# Reviewing a minibinder against a DUF1508 domain-containing protein

The starting design was a 91-residue helical minibinder that lay against its target, a DUF1508 domain-containing protein, mainly through helices 2 and 4.

Target sequence: MNGSEAMAAKKWIYEVKYTDGEEYAYTAPDGKPKSKKLPTVRVEAENRLNAVVAAARKWGVGWTGVARGVECEIIGPAKKKGDENE

Starting design: SEEEIQQMPVSPETRKNFLDFINFLEGYVKELIKKGPGYAKILNKYKKRLEKLRKRVLAGVKAKDQQAVANELLKIQKALRKIKKAIEASQ

This is the structural model for those sequences.
């Protein structure tokens, strides 16, 4: 009997911005140096670290590398289950 | 510690991300130390700040507070990045 929702899954909307310069410099999967602008995004996550991971996915970059230069701000609770976008 | 993180009441995704990031940060520190005695001295200069942040992570784990743990881990990375910049400026 492990059915406590208290462990679960409360999610928040975070606004994640890259603030360590104008472009994020990284090594692409093919080993070449690259840089790109990372636009501010909003993601749904359980905490700030998960928000960084989700933002990195949207940006197409490795999350542990980009985490050094991001700021996350909580916007508010996520919408209810069911994903009822209007 | 890793054992206490595994016991936190968090989703499997959150637990994995915490553990992965902790391992990444530990590897980061070890790599900075390997670069030589001068870098170890710089790390010793910041030792008190890093230990304070680590204590805050531990407190968050004991309190089962995933928000605190995530926040403090990200602060540790930012502190390590400042240390790395100091090392690079000293070369």
């Amino acid at each position: 009997m492990n059915g406590s929702e208290a462990m679960a899954a409360k999610k928040w909307i975070y606004e994640v911005k890259y603030t360590d310069g104008e472009e994020y410099a990284y090594t692409a999967p093919d080993g070449k140096p690259k840089s790109k602008k990372l636009p501010t995004v909003r993601v749904e996550a359980e905490n700030r670290l998960n928000a960084v991971v989700a933002a990195a996915r949207k940006w197409g970059v490795g999350w542990t590398g980009v985490a050094r230069g991001v700021e996350c701000e909580i916007i508010g609770p996520a919408k209810k289950k069911g994903d009822e976008n209007e | 510690s890793e054992e206490e993180i595994q016991q936190m009441p968090v989703s499997p995704e959150t637990r994995k991300n915490f553990l992965d990031f902790i391992n990444f940060l530990e590897g980061y520190v070890k790599e900075l130390i390997k670069k030589g005695p001068g870098y170890a001295k710089i790390l010793n200069k910041y030792k008190k700040r890093l230990e304070k942040l680590r204590k805050r992570v531990l407190a968050g784990v004991k309190a089962k507070d995933q928000q605190a743990v995530a926040n403090e881990l990200l602060k540790i990375q930012k502190a390590l990045r400042k240390i790395k910049k100091a090392i690079e400026a000293s070369q």

On binder helix 2, T14 and N17 hydrogen-bonded to the target's E46/N47/N50 patch, while F18, F21 and F24 covered a stretch including target L49, W63 and T64. Helix 4 ran from Q66, beside target N47, to R81, beside target D20 and R68.

All structures and binding outcomes here were computed, not measured. Each round modified the baseline, the best design up to that point, and swaps always refer to binder residues.

## 1. K78R

K78R was flagged as probably indistinguishable from the baseline in predicted binding. On helix 4, the lysine had formed a salt bridge with target E71 and a hydrogen bond to the backbone of target V70. Arginine kept the charge but only grazed V70, which suggests those bonds contributed little. K78 stayed.

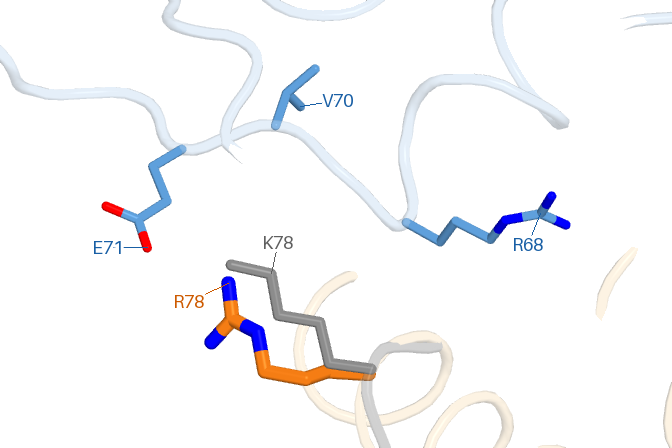
Close-up of K78R with target R68, V70 and E71, showing the old side chain in gray, the new one in orange and target residues in blue. Only one of the repeated predictions is pictured each time, with dashes for its possible hydrogen bonds; the description keeps to bonds found in a majority of the models.

## 2. R81Q

Benchmarked against the baseline, R81Q ranked about equally for predicted binding. This helix 4 arginine had paired with target D20 but also pressed against the like-charged target R68. Glutamine kept the R68 contact without the charge, so lost attraction and relieved repulsion may have cancelled. The swap was not kept.

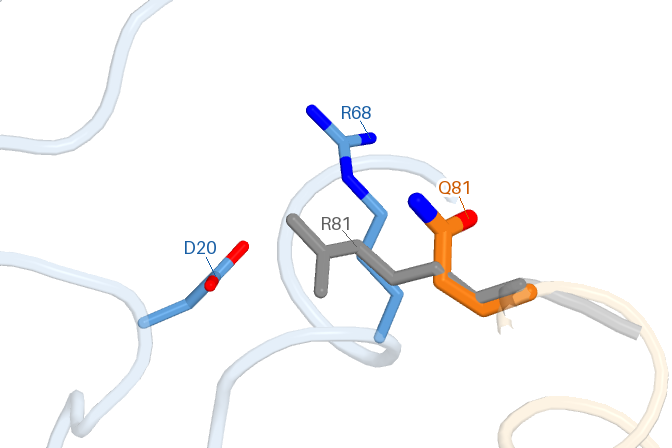
R81Q beside target D20 and R68.

## 3. T14L

In the presence of T14L, predicted binding appeared greatly diminished. The helix 2 threonine had hydrogen-bonded to target E46, N47 and N50. Leucine is larger and lacks a hydroxyl, a likely mismatch for this polar site, though the variant could not be placed reliably enough to see new contacts. T14 stayed.

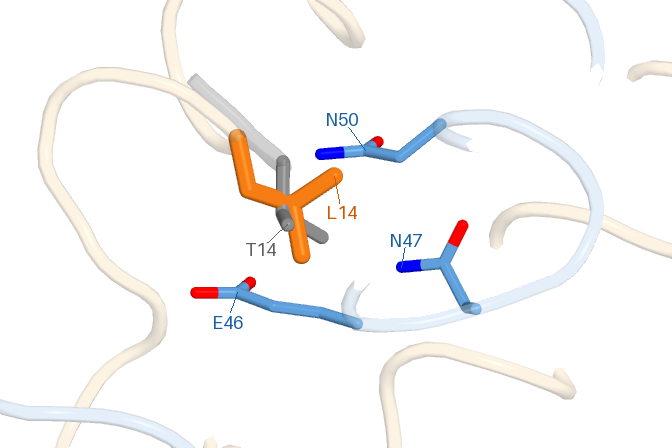
T14L with target E46, N47 and N50.

## 4. F18W

F18W was flagged as probably far looser than the baseline in the prediction. The helix 2 phenylalanine had rested against target N47 and L49. Tryptophan's larger ring system may not have fitted, but no trustworthy binding arrangement emerged to confirm that. The swap was dropped.

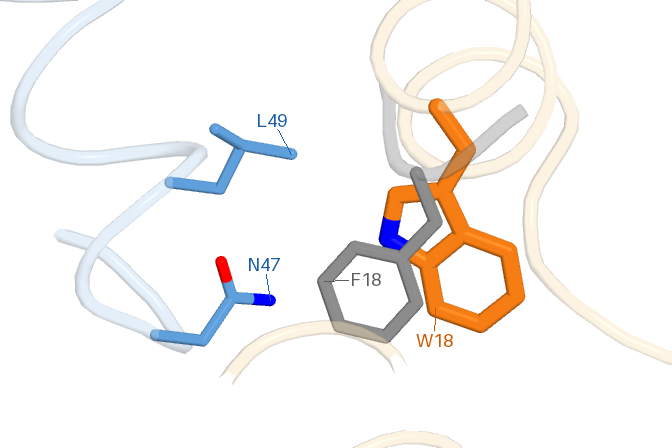
F18W next to target N47 and L49.

## 5. M8Q

Against the baseline, M8Q ranked far higher for predicted binding. The methionine, in a binder loop, had made no lasting target contact, whereas glutamine lay against target M7. Further away, binder Q66 settled against target E46 and N47, and binder Q67 moved its backbone hydrogen bond from target E46 to R48. The polar side chain may have helped the loop and helix 4 seat better, although the local contact alone hardly explains so large a gain. M8Q became the baseline.

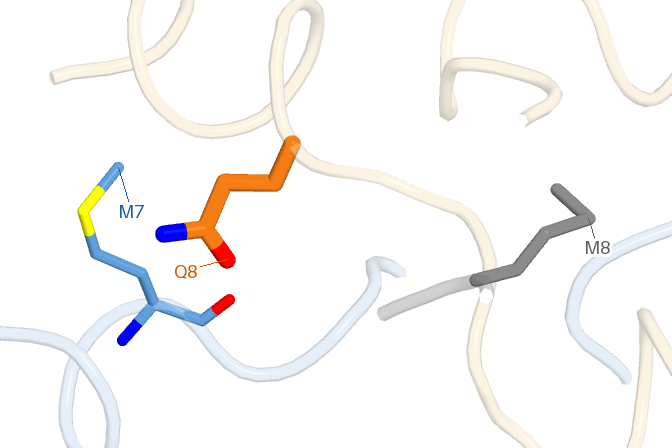
M8Q and target M7, with the old binder laid onto the new pose.

## 6. A70L

With A70L, modelled binding appeared sharply diminished. The helix 4 alanine had nestled against target N47 and L49. Leucine reached target R48 and L49 instead, and the binder shifted: its F18 lost target N47, and its F21 lost target L49 and A67. A new contact between binder N17 and target L49 did not compensate. The site seemed too tight for leucine, and A70 stayed.

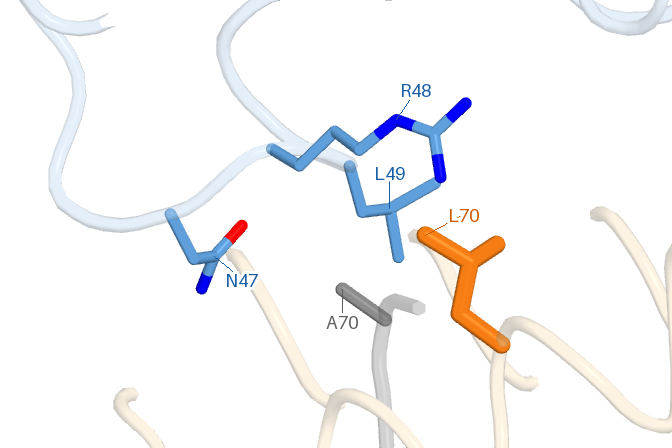
A70L among target N47, R48 and L49.

## 7. D20E+Y28M+R81N

D20E+Y28M+R81N was flagged as probably level with the baseline in predicted affinity. On helix 2, the longer E20 made fuller contact with target W63, while neither tyrosine nor methionine at 28 engaged the target steadily. N81 still touched target R68, without the repulsion or the salt bridge to target D20. Binder F18 and A70 both lost target N47. Individual effects could not be separated, and the set was not adopted.

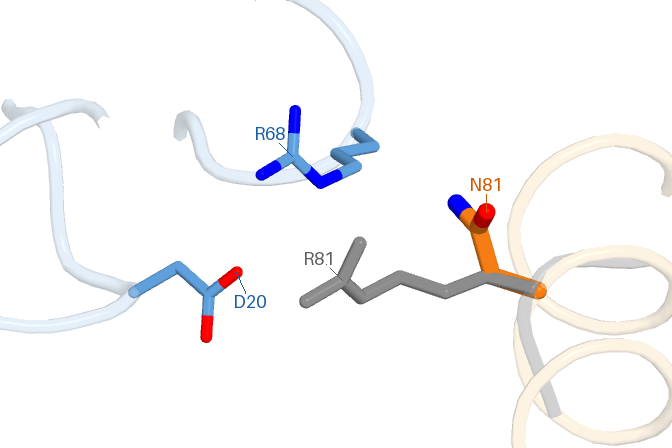
R81N with target D20 and R68.

## 8. E4D+E13R+A70G

Benchmarked against the baseline, E4D+E13R+A70G ranked lower for predicted binding. Position 4, on helix 1, had no stable target contact before or after, and on helix 2 R13 lost the glutamate's faint touch on target N50. Glycine removed the methyl group that had met target N47 and L49, while binder F18 lost target N47 and binder Q66 lost packing with target E46. Glycine also tends to destabilize helices, making it a plausible but unisolated cause. All three were dropped.

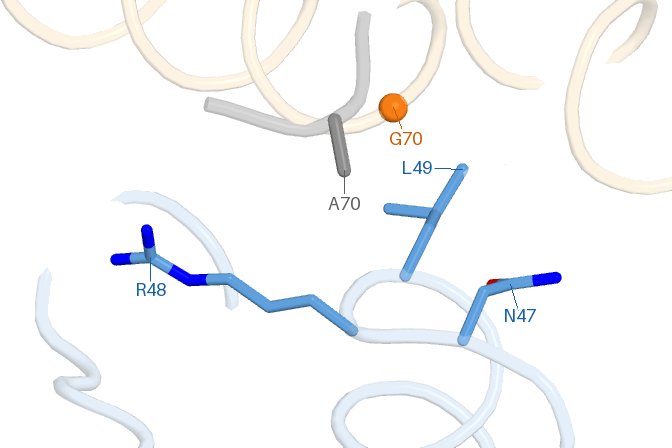
A70G near target N47, R48 and L49.

## 9. A63I

In the presence of A63I, predicted binding appeared unaffected. The helix 4 alanine had not held any target contact. Isoleucine reached target A9, while binder F18 lost target N47. Extra hydrophobic contact at this edge apparently brought no net benefit, and A63 stayed.

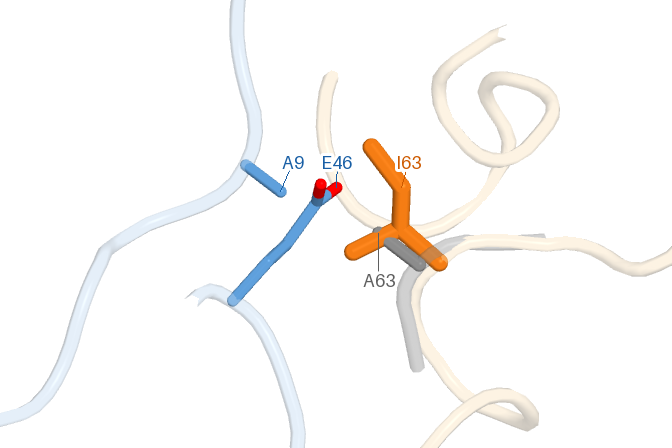
A63I alongside target A9 and E46.

## 10. N71D

N71D was flagged as probably no different from the baseline in modelled binding. On helix 4, the asparagine's hydrogen bond to target R48 became a salt bridge, and binder Q67 gained packing against the same arginine. The charges were complementary, but the cost of stripping water from them may have offset the attraction. The baseline was unchanged.

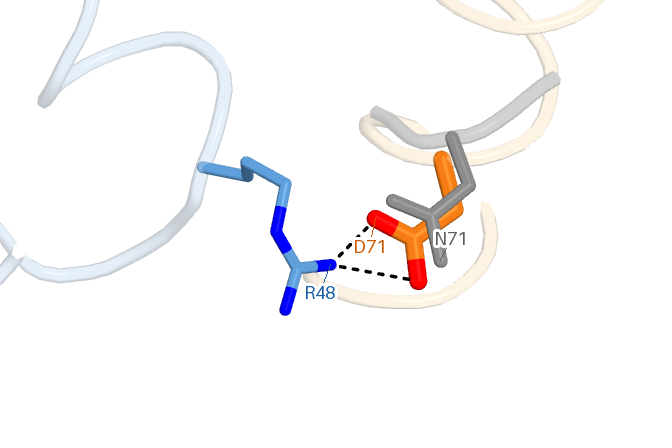
N71D and target R48.

## 11. N17G+Q66S+K85R

Compared with the baseline, N17G+Q66S+K85R ranked far lower for predicted binding. N17 had hydrogen-bonded to target N50, Q66 had touched target E46 and bonded to N47, and K85, on helix 4, had only brushed target D20. The variant's placement was too uncertain to read contacts from. Removing one amide and shortening another side chain plausibly undermined the polar patch, but no single swap could be blamed. None was kept.

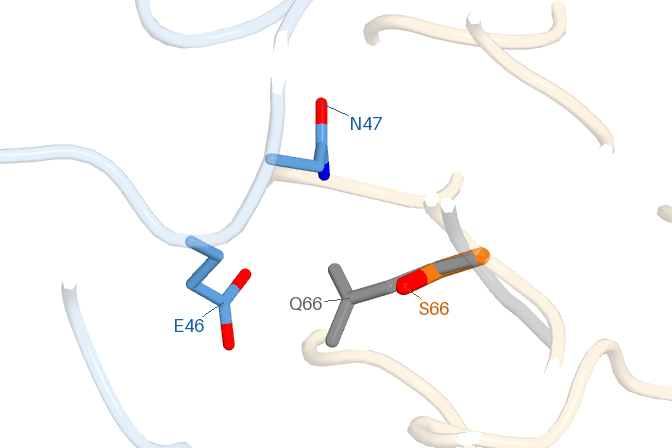
Q66S with target E46 and N47, the variant laid onto the earlier design's pose.

## 12. Y28M

With Y28M alone, computed binding appeared unaffected. Neither the aromatic ring nor the flexible methionine made a persistent target contact from this helix 2 position, which probably explains the indifference. Y28 stayed.

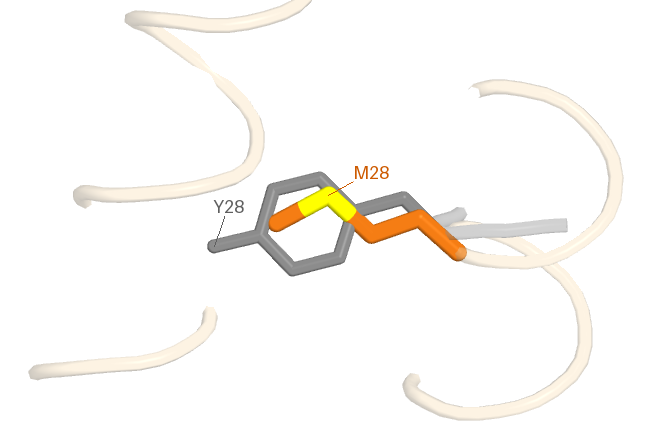
Y28M, with no target residue close enough to be drawn.

## 13. L73F

L73F was flagged as probably much looser than the baseline in the prediction. The helix 4 leucine had only skimmed target L49. Phenylalanine met it fully, but binder L74 lost that same residue and binder A70 lost target N47. The rigid ring seemed to gain its contact at its neighbours' expense, and it was dropped.

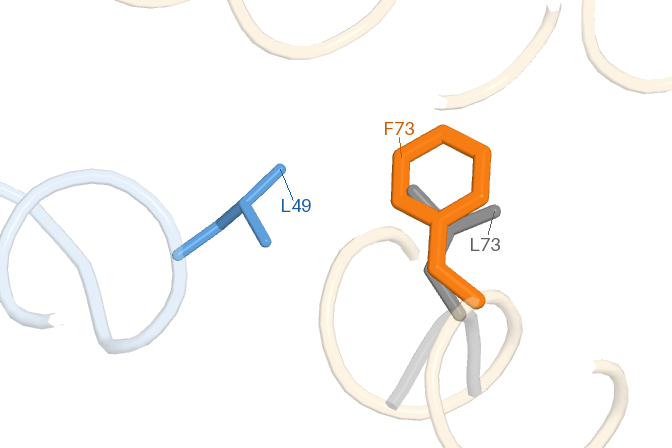
L73F beside target L49.

## 14. R81Q

Benchmarked against the baseline, which now carried M8Q, R81Q again ranked about equally for predicted binding. Glutamine kept the contact with target R68 and shed both the repulsion and the salt bridge to target D20. As in round 2, the trade looked even, and R81 stayed.

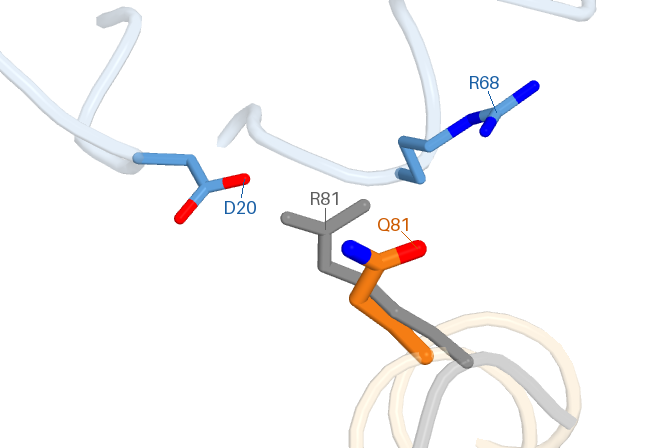
R81Q shown with target D20 and R68.

## 15. Q66H

In the presence of Q66H, predicted binding appeared greatly diminished. Glutamine had touched target E46 and N47 and hydrogen-bonded to N47. Histidine engaged only E46, bonding to its backbone. Binder Q67 also lost its bond to the backbone of target R48, and binder L74 lost target L49. The ring apparently could not reproduce the flexible amide's geometry, unsettling helix 4. Q66 stayed.

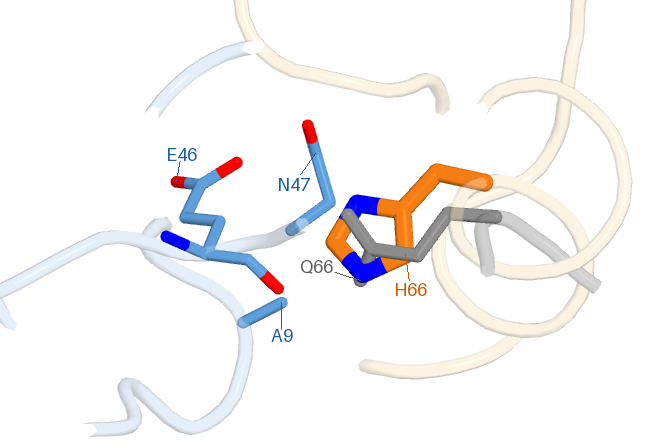
Q66H with target A9, E46 and N47.

## 16. N71D+Q77A+R81N

N71D+Q77A+R81N, all on helix 4, was flagged as probably tighter than the baseline in the prediction. D71 formed a salt bridge with target R48. A77 kept contact with target R68 but gave up the glutamine's contact with target A67 and its bonds to the backbone of target T64 and R68. N81 hydrogen-bonded to target D20 and touched R68 without repelling it. On helix 2, N17 gained target W63 and F24 gained target G65 and R68, while F18 lost target N47.

The smaller side chains may have let helix 2 draw closer. However, N71D alone had been neutral, R81N had appeared only in a neutral combination, and Q77A was never tried alone, so the credit belonged to the set. It became the baseline.

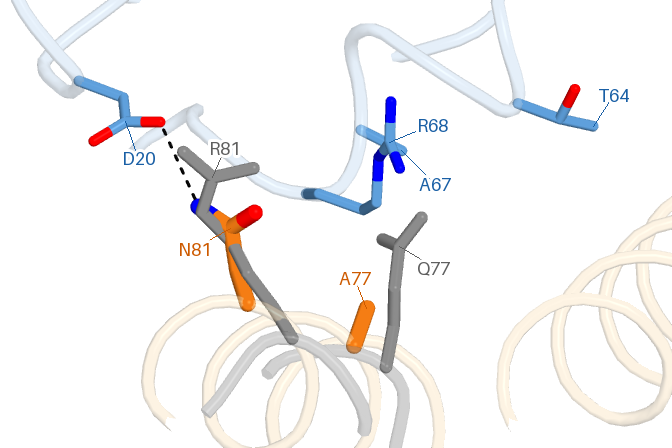
Q77A and R81N with target D20, T64, A67 and R68.

## The resulting design

The best design carried M8Q+N71D+Q77A+R81N. Its predicted binding was far better than the starting design's, with a confidently modelled interface.

Final design: SEEEIQQQPVSPETRKNFLDFINFLEGYVKELIKKGPGYAKILNKYKKRLEKLRKRVLAGVKAKDQQAVADELLKIAKALNKIKKAIEASQ

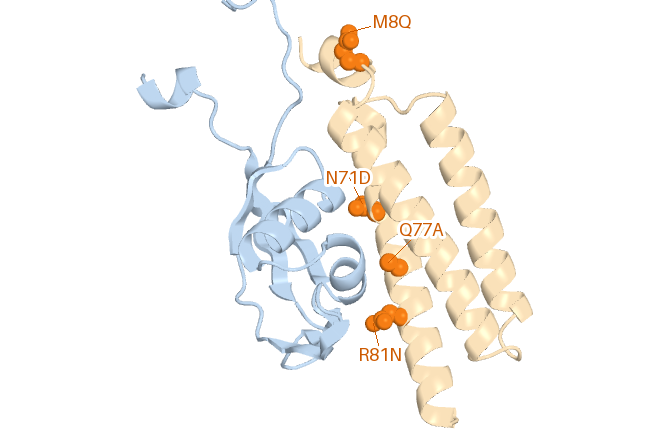
The whole final complex, with the target in pale blue, the binder in pale orange and side chains that differ from the start as orange spheres.

## What this target wants

The predictions favored a close polar fit at target E46, N47 and N50, supplied by a small hydroxyl at binder position 14 and amides at 17, 66 and 67. Leucine at 14 and histidine at 66 fared badly, while 17 was changed only in combination and 67 never. In the binder loop, glutamine was favored over methionine at 8.

Around target L49, the predictions favored hydrophobic side chains of the existing size: binder F18, A70 and L73, beside the untested F21 and L74. Added bulk at 18, 70 or 73 is the clearest thing to avoid, and glycine at 70 is suspect.

Toward target R48 and R68, they favored an acid at binder 71 together with small, uncharged side chains at 77 and 81. Positions 28, 63 and 78 tolerated the swaps tried, and an added contact or salt bridge was not by itself enough to improve predicted binding.